# Mutating a minibinder against a DUF262 domain-containing protein

A methionine on a short strand sits in the middle of this binding site, between two helical patches rich in aromatic side chains. The target is a DUF262 domain-containing protein from Prevotellaceae, and the binder is a 63-residue minibinder that met it with two helices. All structures and outcomes here were computed by a predictive model, not measured.

Target sequence: MIEDVLKTAFAMIDELDNRVRNMEYINSQEFICDLLRTVDYSKDEIDENKRIMYAKYLTACCHIDNAENRCKRMFLELMEKIDGLDFYILKSLKNTFDGKNAIERIYSKYNDEYNSDVSKKEVMNHFYYLTSLGLIEMSDQEEVEAFLQKYKECLSSSTFRKAHLYQRTTLGDDLYHFISKIDMSSCSEAD

Starting binder: SMMTYQEYKDAKLELMRLVFTIMDAGATGALTNAEMMKVIDRAQVVNRAIKQYKEDMAALAAQ

Computed backbone of the complex, before any changes:
């Protein structure tokens, strides 16, 4: 299991564009420390998707844009607490059209992509969990008030296709972009 | 009159729950207009209480 995470991470690191691969960091003691810490977090992980997330974390550390990121340890701690559905929710919230579409699109697309059967209720519980971790939030009170008032006036969901009542916090955004900078999941052309 | 921190956290979760209910019922037609108005009115009360708490805490921090 440890061997699998490291093999996956080194393959991903080798696939990074040479212009963004931070060789100074990779040749440093900091990299060895970050590698050993990642191994320690992942050593007992049996879920393949979670092991891939740890490999992505280590690979993201090697990206030049992440060279001075002081949050690497905190991001690893947060990644230990979240699962693949949690990360999928973080990914999905940027493109949410309305409350129904957010939840139903998330579990429908997630179930199709991962051959899973998560329910609407399960996705809602993951929203509560991510909120408790400080990774997502409701939009500010003025935006929520405007949504509620407009809904009352129209009693229709169609005018709210672009309403983004749930969003990543600054911390959630930073975590998502830290991992997604290497973007192994959006490199679907390589599949 | 001012909510405790625990009541504030509970209010945020309640607002999330109410917003989910509104959006789901709006898309499915599960609630009558009268029922929907009641849920929206309750969500407004909760949202305004959260806003008041944030304002009260900001005012205390400024002192």
């Amino acid at each position: 299991m440890i061997e699998d995470v490291l093999k996956t991470a080194f393959a991903m690191i080798d696939e990074l564009d040479n212009r963004v691969r931070n060789m100074e960091y990779i040749n440093s003691q900091e990299f060895i420390c970050d590698l050993l810490r990642t191994v320690d977090y992942s050593k007992d992980e049996i879920d393949e998707n979670k092991r891939i997330m740890y490999a992505k974390y280590l690979t993201a550390c090697c990206h030049i844009d992440n060279a001075e990121n002081r949050c690497k340890r905190m991001f690893l701690e947060l990644m230990e607490k979240i699962d693949g559905l949690d990360f999928y929710i973080l990914k999905s919230l940027k493109n949410t059209f309305d409350g129904k579409n957010a939840i139903e699109r998330i579990y429908s697309k997630y179930n199709d992509e991962y051959n899973s059967d998560v329910s609407k209720k399960e996705v809602m519980n993951h929203f509560y969990y991510l909120t408790s971790l400080g990774l997502i939030e409701m939009s500010d009170q003025e935006e929520v008030e405007a949504f509620l008032q407009k809904y009352k006036e129209c009693l229709s969901s169609s005018t709210f296709r672009k309403a983004h009542l749930y969003q990543r916090t600054t911390l959630g955004d930073d975590l998502y972009h830290f991992i997604s900078k290497i973007d192994m999941s959006s490199c679907s052309e390589a599949d | 009159s001012m909510m405790t921190y625990q009541e504030y956290k509970d209010a945020k979760l309640e607002l999330m729950r109410l917003v989910f209910t509104i959006m789901d019922a709006g898309a499915t037609g599960a609630l009558t207009n009268a029922e929907m108005m009641k849920v929206i009115d309750r969500a407004q009360v909760v949202n305004r209480a959260i806003k008041q708490y944030k304002e009260d805490m900001a005012a205390l921090a400024a002192q």

That methionine is the target's M138. Binder helix 1 covered it and the patch around F127, Y128 and Y166, while helix 2 followed the target helix from Q141 to K152. Each round mutated the best design so far and was compared with it.

## Round 1: D24Q and K51F

D24Q with K51F was predicted to be neutral, and the starting design was kept. Binder Q24 gave up the salt bridge to target K120 and only grazed M124. Binder F51 still lay against Q141 but could not pair with E142. Neither salt bridge appeared essential.

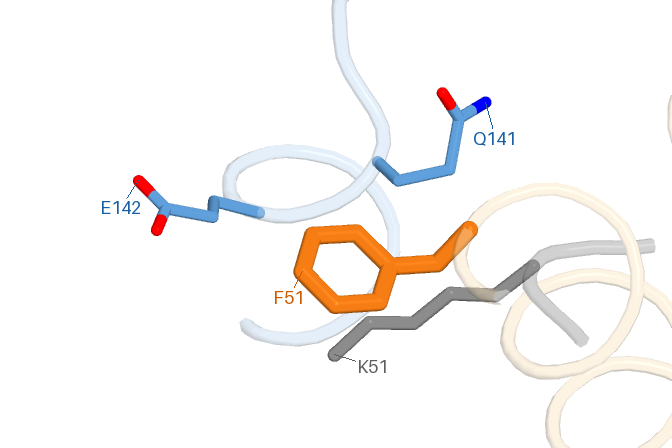
K51F near target Q141 and E142, with the old side chain gray, the new one orange and target residues blue. The close-ups each come from a single predicted structure, whose polar contacts are dashed; the text follows the consensus of the predictions, so the two can differ.

## Round 2: L13P and Q44K

L13P with Q44K ranked far worse, and the model could not place the binder reliably. Binder L13 had rested on target Y128, and Q44 had hydrogen-bonded to E145, Q149 and K152. Proline may have disrupted helix 1, or lysine may have been repelled by K152.

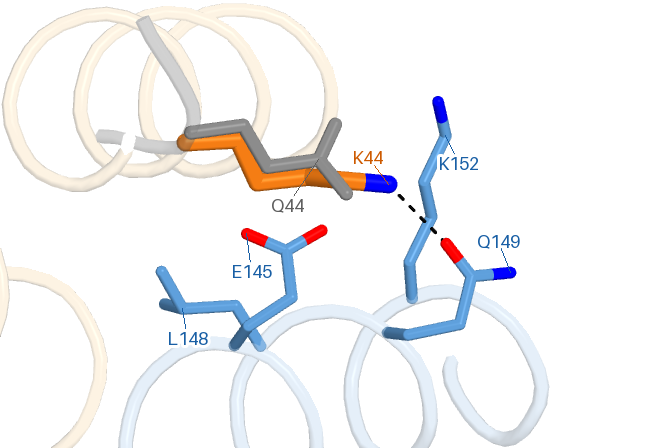
Q44K beside target E145, L148, Q149 and K152.

## Round 3: A27E and N33V

Predicted affinity increased with A27E and N33V, and both were carried forward. Binder position 27, previously without a lasting contact, formed a salt bridge with target K120. Binder V33 met L155 as asparagine had, but with a nonpolar surface better matched to leucine. Either could have contributed.

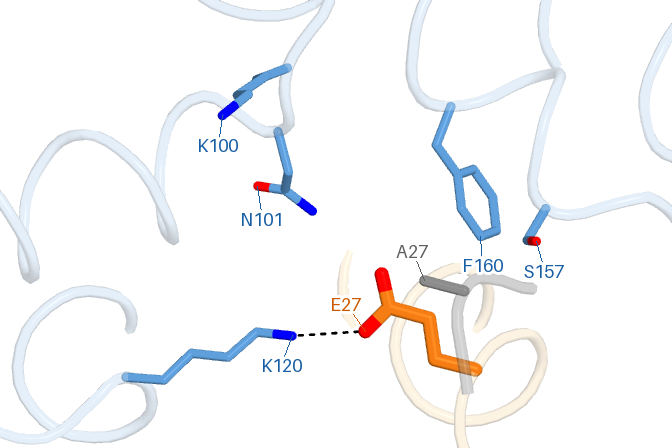
A27E among target K100, N101, K120, S157 and F160.

## Round 4: F20S and M37F

F20S with M37F ranked better and became the best design so far. Binder F37 kept methionine's contact with target K152 and also reached L155. Serine, however, only brushed M124, where F20 had packed against I103, M124, F127, Y128 and Y166. Binder M16 gained I136, and K54 a hydrogen bond to the S139 backbone. These gains may have outweighed the lost packing.

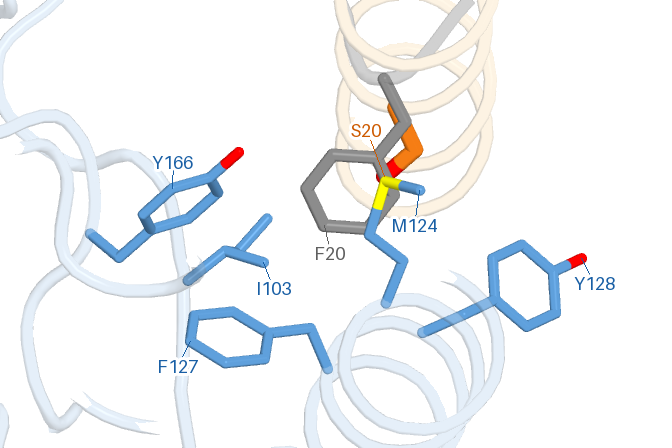
F20S facing target I103, M124, F127, Y128 and Y166.

## Round 5: S20F and L31K

The predicted effect of S20F with L31K was negative, so both were dropped. Binder F20 regained its earlier contacts, while K54 lost the S139 backbone. Position 31, in a binder loop, had no steady target contact in either form. The ring may have fitted imperfectly, or lysine may have unsettled the loop; the contacts did not decide this.

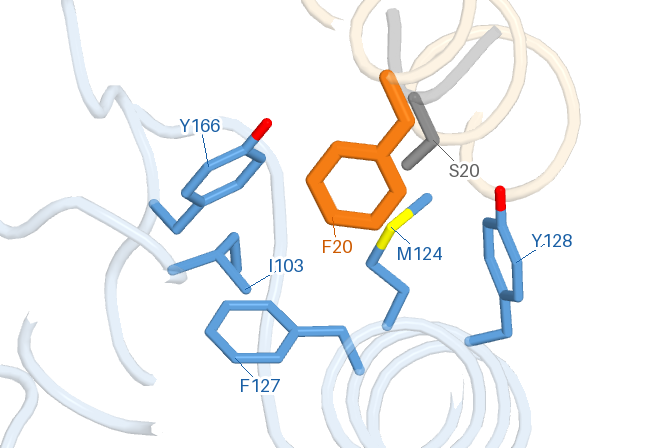
S20F against target I103, M124, F127, Y128 and Y166.

## Round 6: S20I

S20I alone was predicted to be beneficial and was retained. Isoleucine packed against target I103, M124, F127, Y128 and Y166, plausibly burying the greasy surface that serine had left open, with less bulk than a ring. Elsewhere, binder K12 gained packing on E137 and D24 paired with K120, while contacts with S132 and S139 disappeared.

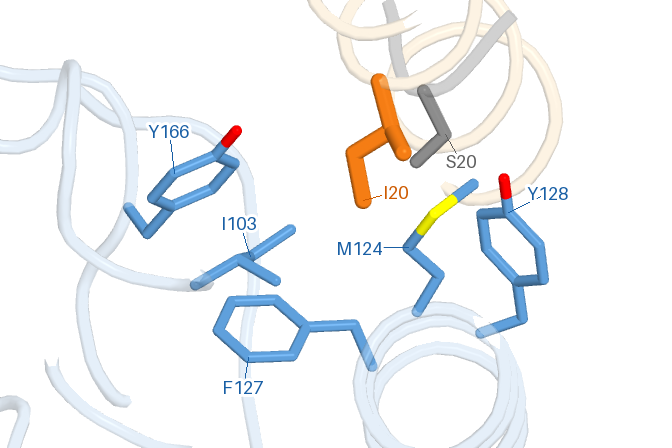
S20I amid target I103, M124, F127, Y128 and Y166.

## Round 7: V33I and N47Q

Predicted affinity decreased with V33I and N47Q, leaving the round 6 design in place. Binder I33 only skimmed target L155. Binder Q47 still hydrogen-bonded to Q141, though no longer to its backbone, and reached E145 and L148. The longer side chains may have displaced the binder, since helix 1 lost the contacts of L15 with V144, M16 with Y128 and D24 with K120.

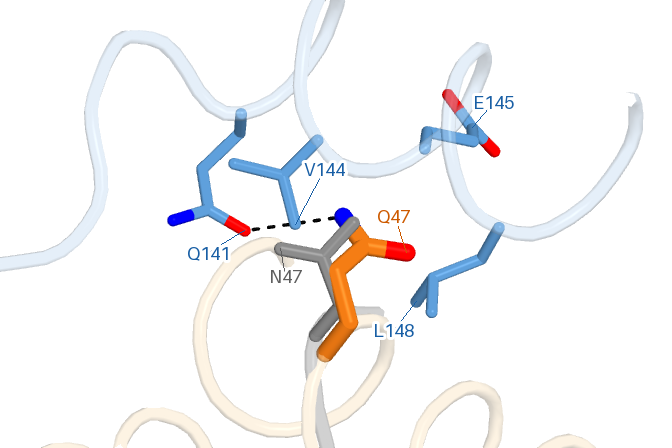
N47Q near target Q141, V144, E145 and L148.

## Round 8: F37W and I40S

F37W with I40S ranked worse and was discarded. Binder W37 kept target K152 but lost L155, as did V33. Binder S40 still touched Y151 and K152 but no longer L148. Reduced cover over these target leucines was a plausible cause.

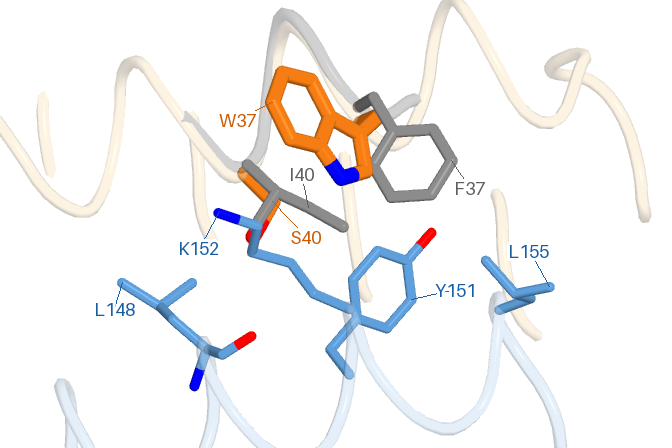
I40S and F37W beside target L148, Y151, K152 and L155.

## Round 9: K12L and I20V

K12L with I20V was predicted to be strongly deleterious, and no dependable binding arrangement emerged. Leucine removed the charge that binder K12 had paired with target E137, and valine shortened the side chain facing the aromatic patch. Because even serine had been tolerated at position 20, K12L seemed the likelier cause, though it was not tested alone.

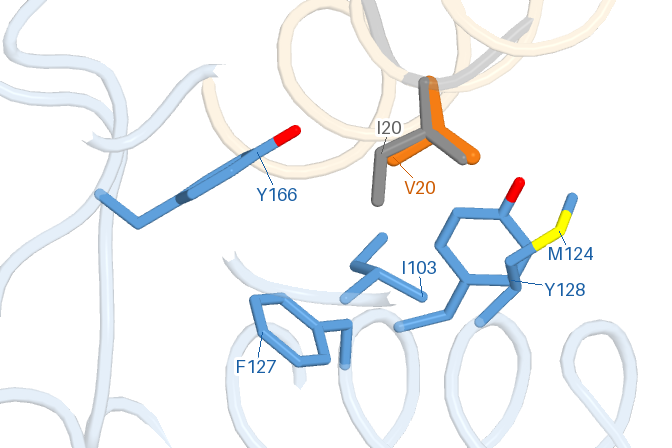
I20V laid onto the earlier design's pose, with target I103, M124, F127, Y128 and Y166.

## Round 10: L13R and I40E

Predicted affinity fell sharply with L13R and I40E, and the binder's position became uncertain. Binder L13 had packed against target Y128 and T131, and I40 against L148, Y151 and K152. Both mutations put charge into nonpolar packing, which probably cost more than any pairing of E40 with K152 could repay.

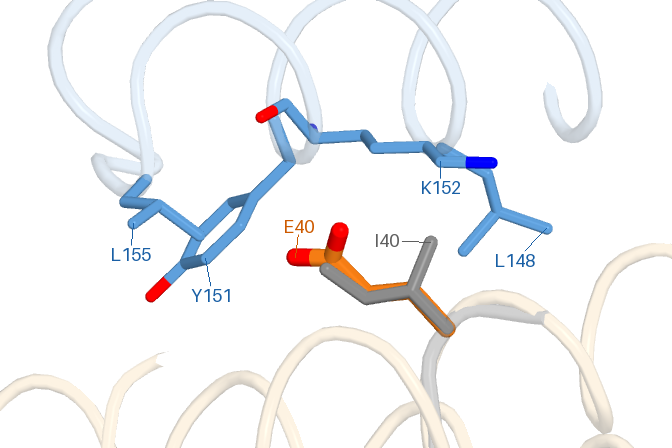
I40E laid onto the earlier design's pose, with target L148, Y151, K152 and L155.

## Round 11: V19F and I50A

The predicted effect of V19F with I50A was negative, and neither was kept. Binder F19 reached beyond target M138 to V144, F147, L148 and L165, whereas A50 nearly lost touch with Q141. Binder K12 and M16 lost packing on E137, and L15 on V144. The ring may have shifted helix 1, or the thinner contact with Q141 may have mattered.

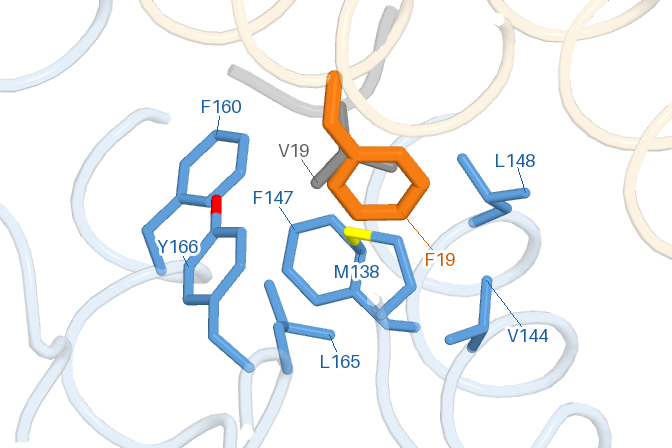
V19F among target M138, V144, F147, L148, F160, L165 and Y166.

## Round 12: L15F and A43I

L15F with A43I ranked far worse and yielded no trustworthy complex. Binder L15 had lain against target M138 and V144, and A43 against L148. Both replacements were hydrophobic but larger, suggesting that at least one position had little spare room.

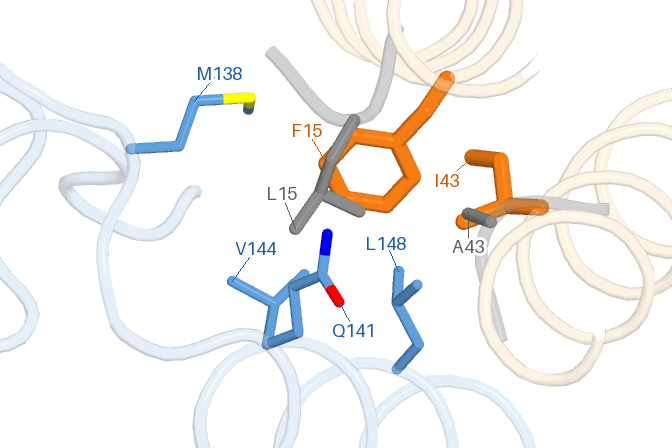
L15F and A43I near target M138, Q141, V144 and L148.

## Round 13: G26Y and K51Y

G26Y with K51Y caused a large decrease in predicted affinity. Where glycine had scarcely met target Y151, binder Y26 packed against Y151, C154 and L155 and hydrogen-bonded to the C154 backbone. Binder Y51 kept Q141 but lost E142, and I20 lost I103 and F127. Since a ring at position 51 had been tolerated in round 1, Y26 may have levered helix 1 out of position.

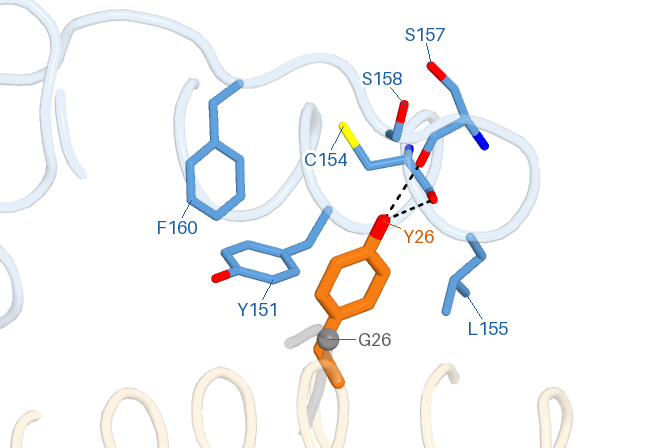
G26Y beside target Y151, C154, L155, S157, S158 and F160.

## Round 14: I20L and F37Q

I20L with F37Q left the ranking about unchanged, so the round 6 design stayed. Binder L20 kept target M124, F127 and Y128 but lost I103 and Y166. Binder Q37 left K152 and only grazed L155, while D24 switched from K120 to K121. The contacts did not explain why the lost packing cost so little.

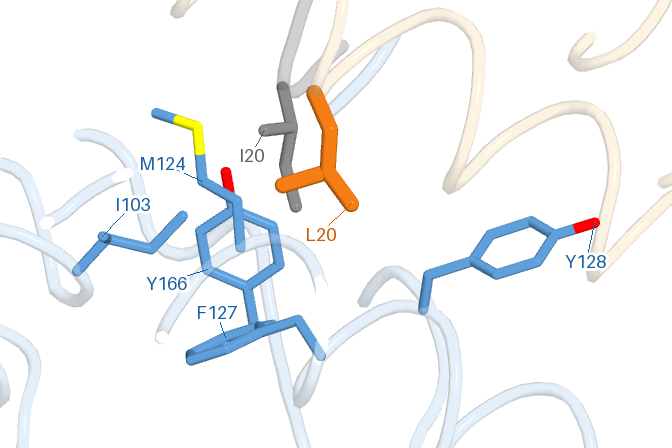
I20L facing target I103, M124, F127, Y128 and Y166.

## Round 15: A43D

A43D alone was predicted to be strongly deleterious, with no credible placement of the binder. Alanine's methyl group had sat against target L148. Aspartate probably forced a charge into this tight, nonpolar spot, and it is also a poorer helix former.

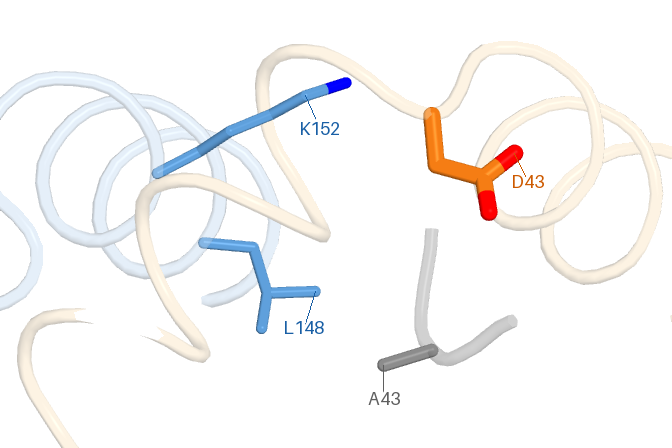
A43D laid onto the earlier design's pose, with target L148 and K152.

## Round 16: M23I and K54A

M23I with K54A was predicted to be neutral and was not adopted. Binder I23 preserved methionine's packing against target K100 and F147. Binder A54 lost the hydrogen bond to Q141, which therefore seemed dispensable.

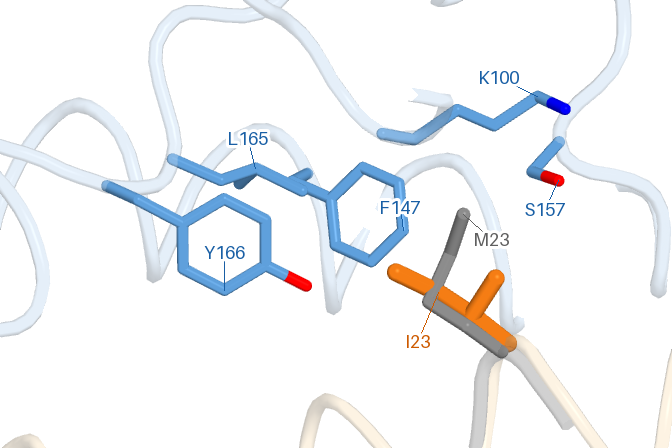
M23I among target K100, F147, S157, L165 and Y166.

## The final design

The round 6 design was the best overall, carrying F20I, A27E, N33V and M37F. It ranked far better than the start, and its interface was predicted with confidence.

Final binder: SMMTYQEYKDAKLELMRLVITIMDAGETGALTVAEMFKVIDRAQVVNRAIKQYKEDMAALAAQ

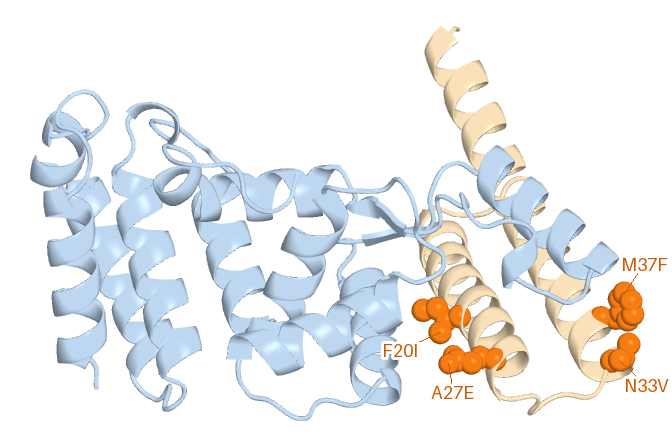
The final complex, with the target pale blue, the binder pale orange and side chains that differ from the start as orange spheres.

## What this target wants

On binder helix 1, the predictions favor medium-sized hydrophobic side chains: L13, L15, M16 and V19 over target Y128 and M138, and isoleucine at position 20, where it beat serine directly. On helix 2, they favor a small nonpolar residue at 43 and isoleucine at 40 against target L148, with V33 and F37 over L155, although the ring at 37 may be replaceable.

The favored polar contacts pair binder K12 with target E137 and E27 with K120, and keep Q44 and N47 hydrogen-bonded along the target helix. This evidence came from paired mutations and is less certain. Binder positions 23, 24, 51 and 54 appeared tolerant.

The predictions argue most clearly against aspartate at binder position 43. Paired mutations also cautioned against proline or charge at 13, serine or charge at 40, and extra bulk at 15, 19, 26 or 43, even where a larger side chain made new contacts.